Interviewer: The site on our target, an EthD domain-containing protein from Pleosporales, mixes greasy side chains with acidic and polar ones. A binder has to cover the former without stranding the latter. We start from a nanobody, with both chains numbered sequentially.

Target: MTTTPAKPGVIVTVLYKRTPNLHFNLSYYLSHHFPLAKKLWEPHGMTDGYMVVPKPDSEFAYTVTMHWKDIQAWEEATGDQEEMAELTGDVKNFTNEMPVFVVGNVVS

Starting nanobody: QVQLVESGGGLVQVGGSLRLSCVVSGSQFSVMRAGWYRQAPGKRREMVADIAGAGTTIYAGSVKGRFTISRDNAKKTSYLQMNNVKPEDTGVYYCRLALLSDYWGQGTQVTVSS

Modelled complex:
């Protein structure tokens, strides 16, 4: 019997579609936005985060996978108005597109 | 392309009730926080109530126990049930939808009369 690593209660996946109009500054994201998100969200219960560059033929140009303790942690973090204003104010510095969010309970 | 349309505002007597609705199009409503804010004459816009995607609510102290925020994710609609209204509840009520971007409705007037 293989043991499964400890799993989060919730996974949030952020998906940036590959479109002709997409502008995405990966260097800025990795050096500023991602560290900012980790700083603000880890105290609320974000346990891991992964920035992923899918293969070139994927529908998505970039994805971010975040592990959260539970749904309450995610909602507490995104309900902090000051922190969210800082995060949302930074989006224009790396992209011109809004992502798609997938928020789900982990069931296996 | 995201549109938020408020309805349900109007004149209501002190102690009465009113239900505001906000219908949303063009967004991932269910993952976003929905909120209601108000602006009274001569005052700054203030938060009234907020509801997370899974239903956790936050209320301003001045409305706690009198107002109830709710959402219907299938209909992409948020609601503000206003009970036992007071003169200080008069103002323009705005719905808000937020995650990485803020979206606001155009506002609906609520006037509390004696």
């Amino acid at each position: 019997m293989t043991t499964t690593p400890a799993k989060p209660g919730v996974i949030v996946t952020v998906l940036y579609k590959r479109t002709p109009n997409l502008h995405f500054n990966l260097s800025y994201y990795l050096s500023h936005h991602f560290p900012l998100a980790k700083k603000l969200w880890e105290p609320h219960g974000m346990t891991d985060g992964y920035m992923v560059v899918p293969k070139p033929d994927s529908e998505f140009a970039y994805t971010v996978t975040m592990h959260w303790k539970d749904i309450q942690a995610w909602e507490e973090a995104t309900g902090d108005q000051e922190e969210m204003a800082e995060l949302t104010g930074d989006v224009k510095n790396f992209t011109n597109e809004m992502p798609v969010f997938v928020v789900g309970n982990v069931v296996s | 392309q995201v549109q938020l349309v408020e309805s349900g505002g109007g004149l209501v007597q002190v102690g009465g009730s009113l239900r505001l609705s906000c219908v949303v199009s063009g967004s991932q409503f269910s993952v976003m926080r929905a909120g209601w804010y108000r602006q009274a004459p001569g005052k700054r816009r203030e938060m009234v109530a907020d509801i997370a995607g899974a239903g956790t609510t936050i209320y301003a102290g001045s409305v706690k126990g009198r107002f109830t925020i709710s959402r219907d994710n299938a209909k992409k609609t948020s609601y503000l049930q206003m009970n036992n209204v007071k003169p200080e509840d008069t103002g323009v009520y705005y719905c808000r939808l937020a995650l990485l971007s803020d979206y606001w409705g155009q506002g609906t007037q609520v006037t509390v009369s004696s």

What is our evidence, and how do they meet?

Designer: All structures and binding effects here are predicted, not measured. The binder's CDR1 reaches a target strand at Val100, Phe101 and Val103. CDR2 faces the target's helical Glu75, while CDR3 lays Leu99 and Leu100 against a largely hydrophobic patch that includes the target's Trp74, Met98 and Phe101.

Interviewer: What does R33H do in CDR1?

Designer: It outperforms the start in silico and becomes the working design. Arg33 hydrogen-bonds to the backbone of the target's Glu75 and rests on Gly79. His33 instead packs against Thr78 and hydrogen-bonds to it, so a compact polar ring may suit this spot. The binder's Arg96 also gains a bond to the target's Gln81.

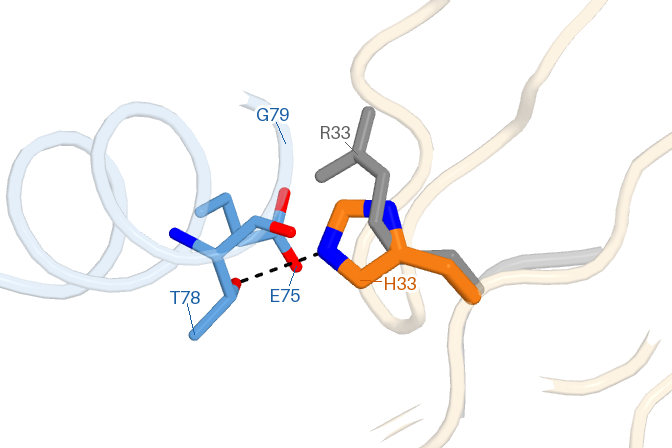
R33H beside the target's Glu75, Thr78 and Gly79, with the old side chain gray, the new one orange and target residues blue. Throughout, dashed lines are the polar contacts of just the one model drawn; the discussion ignores those that don't recur across predictions.

Interviewer: And A54W, in CDR2?

Designer: That mutant underperforms badly in silico. Ala54 bonds through its backbone to the target's Glu75, but with tryptophan no reliable binding arrangement emerges. Perhaps this loop, as it stands, cannot accommodate the ring.

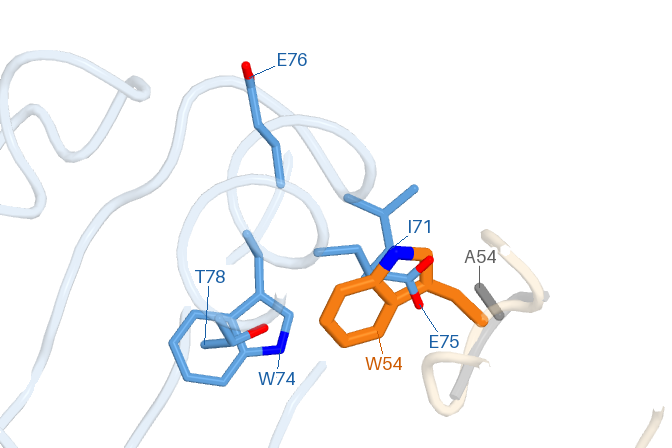
A54W overlaid on the earlier pose, near the target's Ile71, Trp74, Glu75 and Thr78.

Interviewer: What about G55A next door?

Designer: It comes out far behind in the prediction. Both residues only graze the target's Glu75, yet the binder shifts and His33 loses its bond to the target's Thr78 backbone. The loop may need a backbone shape that glycine adopts easily.

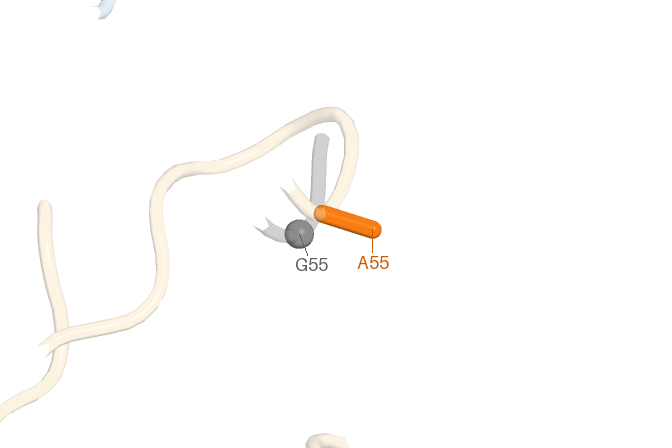
G55A, with no target residue close enough to draw.

Interviewer: How does A52G+T56R fare, also in CDR2?

Designer: The pair comes out ahead in the prediction and is carried forward. Gly52 gives up most of alanine's contact with the target's Glu75. Thr56's hydrogen bond to that glutamate gives way to one from Arg56's backbone, and the binder's Gly55 adds another. Arg56 also lies against the target's Glu75 and Glu76, where positive charge should be welcome. Neither mutation can be credited alone.

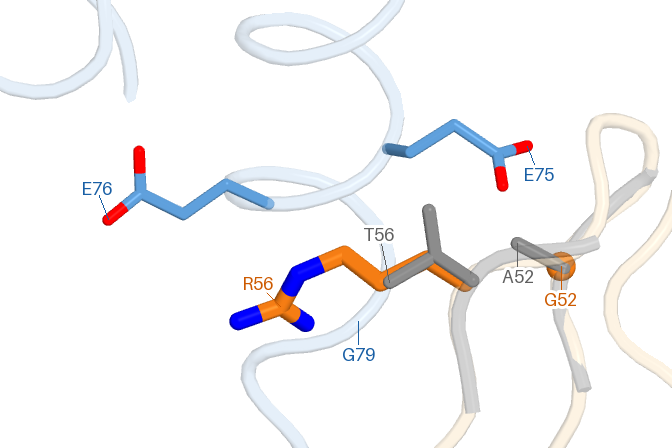
A52G+T56R near the target's Glu75, Glu76 and Gly79.

Interviewer: What happens with A54I?

Designer: It underperforms the working design in silico. Ile54 keeps alanine's contacts with the target's Ile71 and Glu75, but the binder's Gly55 and Arg56 lose their backbone bonds to Glu75. Branching close to the backbone may distort the loop.

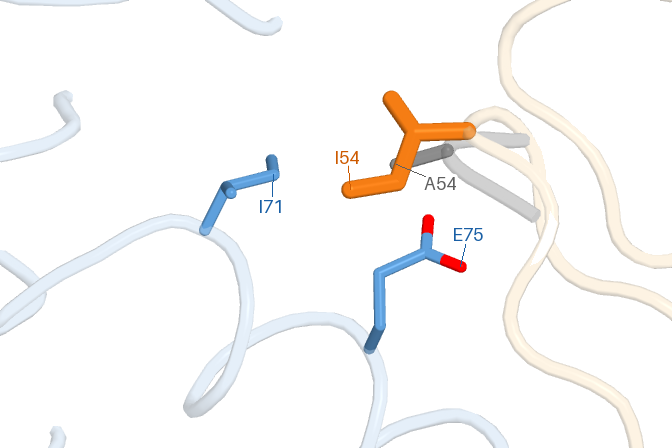
A54I beside the target's Ile71 and Glu75.

Interviewer: And Q28V, in CDR1?

Designer: The prediction puts it far behind. Gln28 lies on the target's Val100 and Phe101 and hydrogen-bonds to the Phe101 backbone. Valine, shorter and without an amide, keeps no stable contact.

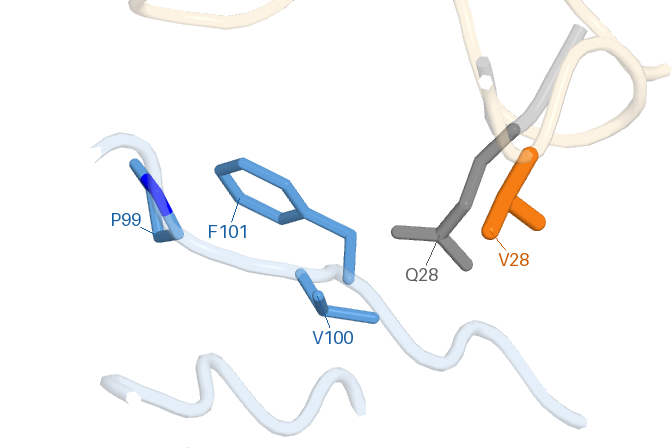
Q28V near the target's Pro99, Val100 and Phe101.

Interviewer: What does Y103I do in CDR3?

Designer: It underperforms by a wide margin in silico. Tyr103 only brushes the target's Met98, and isoleucine has no lasting contact; the binder's Gln28 also stops packing on the target's Phe101. Such small changes hardly explain the size of the loss.

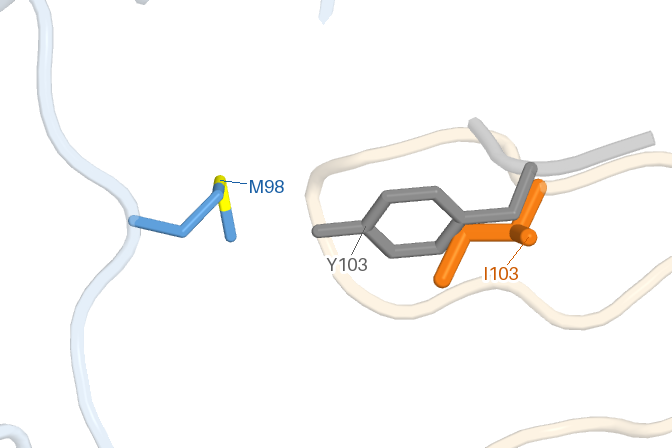
Y103I near the target's Met98.

Interviewer: What about S101P in the same loop?

Designer: This mutant comes out far behind in the prediction. Proline touches the target's Met98 as serine does, but the binder's Leu100 trades the target's Leu87 for Thr88, and Gly55 loses its bond to Glu75. A rigid ring may reposition CDR3, with effects reaching CDR2.

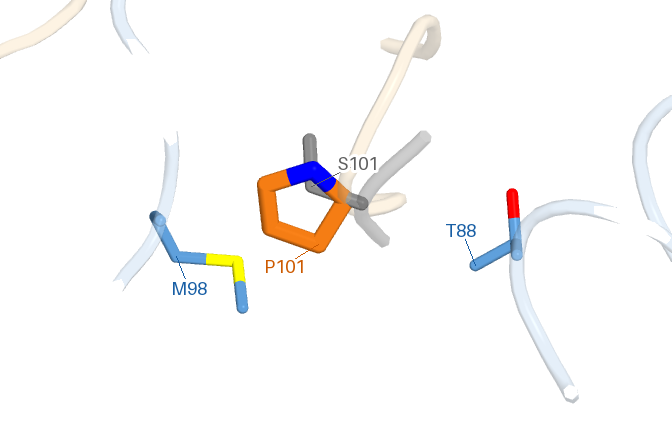
S101P beside the target's Thr88 and Met98.

Interviewer: How does H33K compare?

Designer: It underperforms heavily in silico. His33 packs and hydrogen-bonds at the target's Thr78, whereas the lysine mutant finds no convincing placement. Together with arginine's result, this suggests the position prefers a compact ring to a long cation.

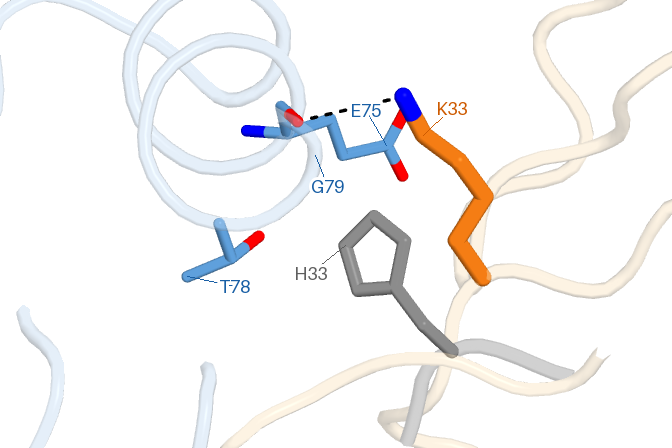
H33K near the target's Glu75, Thr78 and Gly79.

Interviewer: And S101D?

Designer: Aspartate lands far behind in the prediction. Contact with the target's Met98 survives, but the binder's Leu100 leaves the target's Met84 and Leu87. A carboxylate may sit poorly beside this greasy patch.

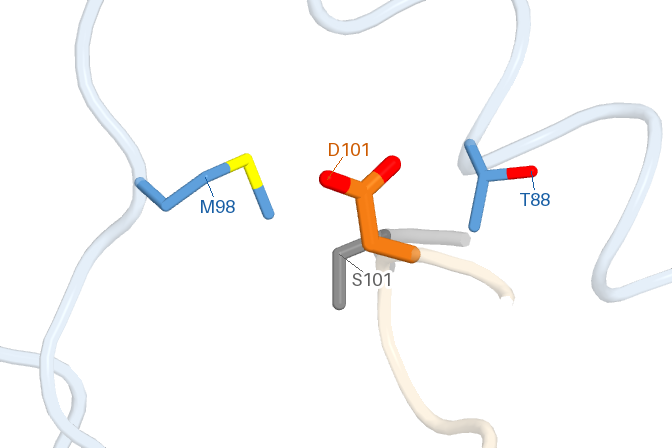
S101D beside the target's Thr88 and Met98.

Interviewer: What does G52R bring to CDR2?

Designer: In silico, it greatly underperforms. Arginine packs against the target's Glu75, which glycine scarcely reaches, but the binder's Gly55 and Arg56 lose their backbone bonds to it. Despite the complementary charge, the added bulk seems to displace the loop.

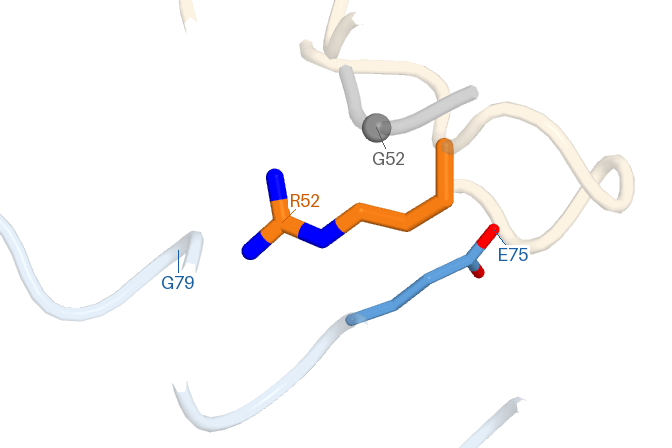
G52R near the target's Glu75 and Gly79.

Interviewer: And L100R, in CDR3?

Designer: It falls far behind in the prediction. Leu100 nestles among the target's Trp41, Met84, Leu87 and Phe101; with arginine, no dependable complex is modelled. Burying a charge among those side chains is probably costly.

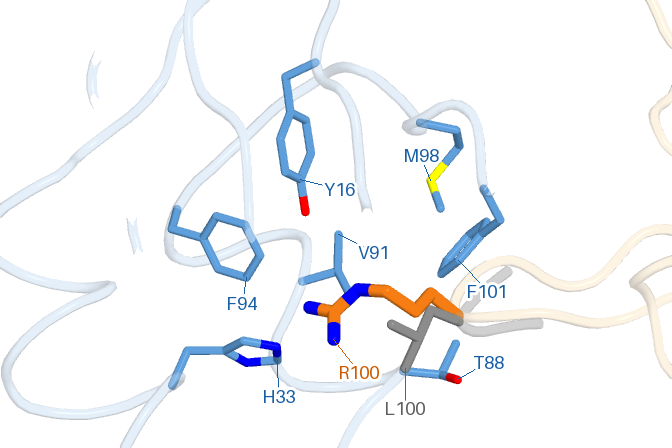
L100R overlaid on the earlier pose, near target residues including Thr88, Val91, Met98 and Phe101.

Interviewer: What about S101E?

Designer: Glutamate underperforms sharply in silico. It still meets the target's Met98, but the binder's Leu100 loses the target's Met84 and Leu87, and Gly55 loses its Glu75 bond. A longer acid appears no easier to accommodate.

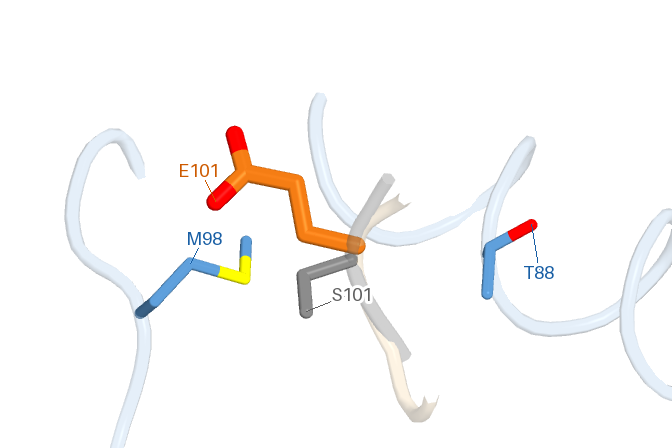
S101E beside the target's Thr88 and Met98.

Interviewer: How does G53E fare in CDR2?

Designer: It comes out far behind in the prediction. Glu53 keeps glycine's backbone bond to the target's Glu75, packs on Ile71 and hydrogen-bonds to Trp74, while the binder's Ala54 stops packing on Glu75. The added contacts don't explain the result; placing one acid near another might.

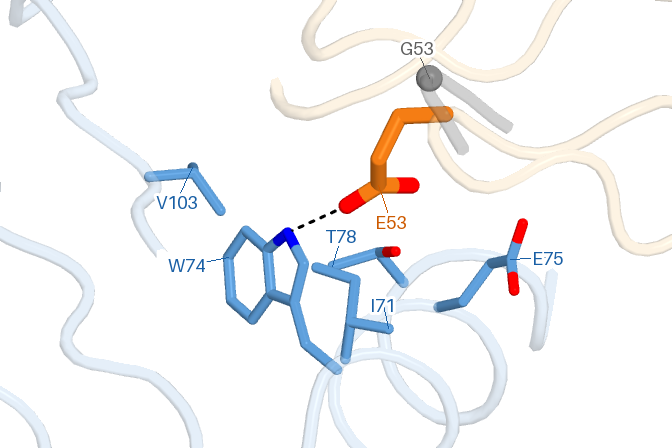
G53E near the target's Ile71, Trp74, Glu75 and Thr78.

Interviewer: What does A54W do in the current working design?

Designer: Here it outperforms in silico, and it is kept. Trp54 retains alanine's contacts with the target's Ile71 and Glu75 and extends over Trp74 and Val103, though the binder's Val31 loses Val103. Its flat ring plausibly suits that hydrophobic surface. Only A52G+T56R separates this mutant from the earlier A54W, so that pair apparently lets the loop accept tryptophan.

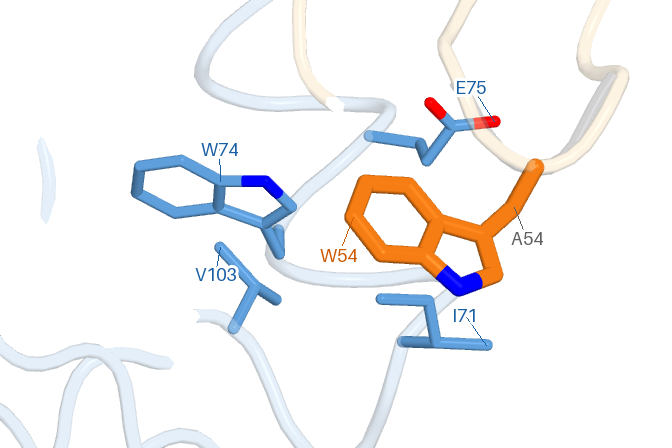
A54W beside the target's Ile71, Trp74, Glu75 and Val103.

Interviewer: And G52H?

Designer: It underperforms the new working design severely in silico. Gly52 has little contact with the target's Glu75, and histidine leaves the binding geometry uncertain. As with arginine, there may be too little room.

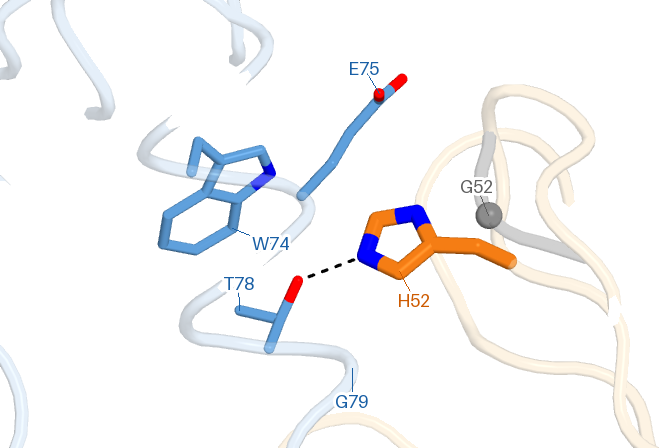
G52H near the target's Trp74, Glu75, Thr78 and Gly79.

Interviewer: What happens with G55N+R56L?

Designer: The prediction leaves this pair far behind. Both original residues bond to the target's Glu75 through their backbones, and Arg56 also touches Glu76, but the mutant has no trustworthy placement. Losing flexibility, positive charge or both could be responsible.

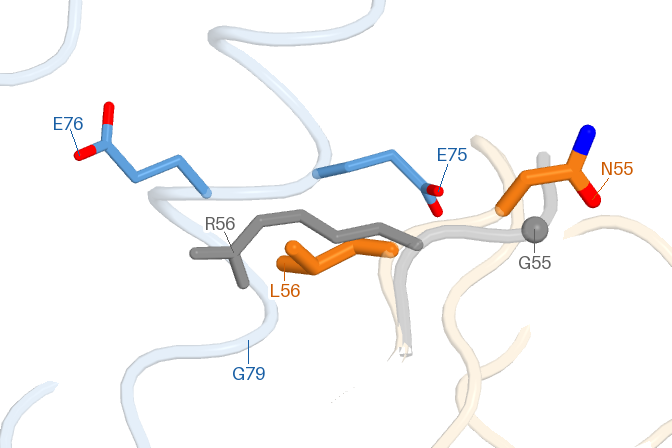
G55N+R56L overlaid on the earlier pose, near the target's Glu75, Glu76 and Gly79.

Interviewer: And S101N?

Designer: It comes out behind in the prediction. Asparagine preserves serine's contact with the target's Met98, while the binder's Leu100 loses the target's Met84. Every replacement here disturbs that leucine, so charge alone is unlikely to be the problem.

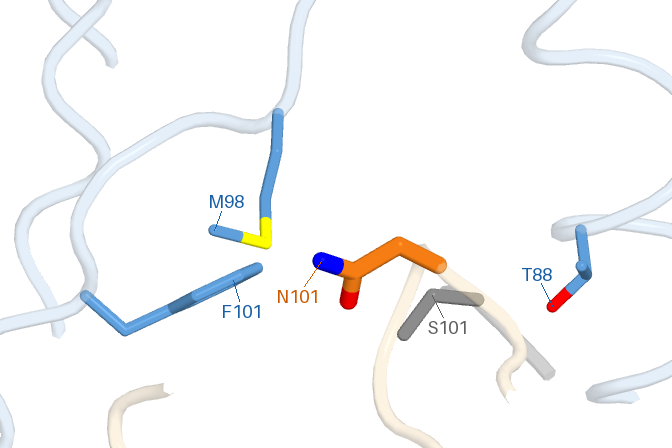
S101N near the target's Thr88, Met98 and Phe101.

Interviewer: Which design is best overall?

Designer: The one with R33H+A52G+A54W+T56R. It comes out far ahead of the start in the prediction, with a confidently modelled interface.

Final nanobody: QVQLVESGGGLVQVGGSLRLSCVVSGSQFSVMHAGWYRQAPGKRREMVADIGGWGRTIYAGSVKGRFTISRDNAKKTSYLQMNNVKPEDTGVYYCRLALLSDYWGQGTQVTVSS

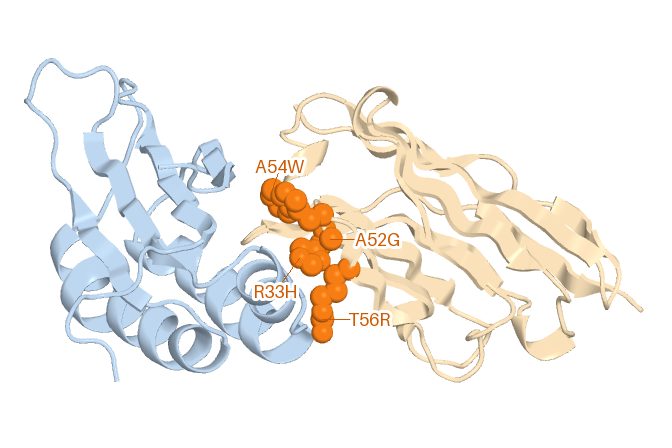
The final complex, with the target pale blue, the binder pale orange and side chains that differ from the start as orange spheres.

Interviewer: So what does this target want from a binder?

Designer: The predictions favor a CDR2 that holds the target's Glu75 through backbone bonds from positions 53 to 56. That goes with glycines at 52, 53 and 55, arginine at 56 beside the target's acids and, in that setting, tryptophan at 54 covering the target's Ile71, Trp74 and Val103.

They also favor hydrogen-bonding side chains elsewhere on the binder: Gln28 for the target's Phe101 backbone, His33 for Thr78, and Tyr37 and Arg96 for Gln81. In CDR3, Leu99 and Leu100 supply hydrophobic packing around the target's Phe101, with small Ser101 and aromatic Tyr103 best retained.

On the binder, they argue against bulk at 52, an acid at 53, isoleucine at 54, a long cation at 33, charge at 100, and larger or rigid residues at 101. Extra contacts do not reliably help, and a mutation's predicted value can depend on its neighbors.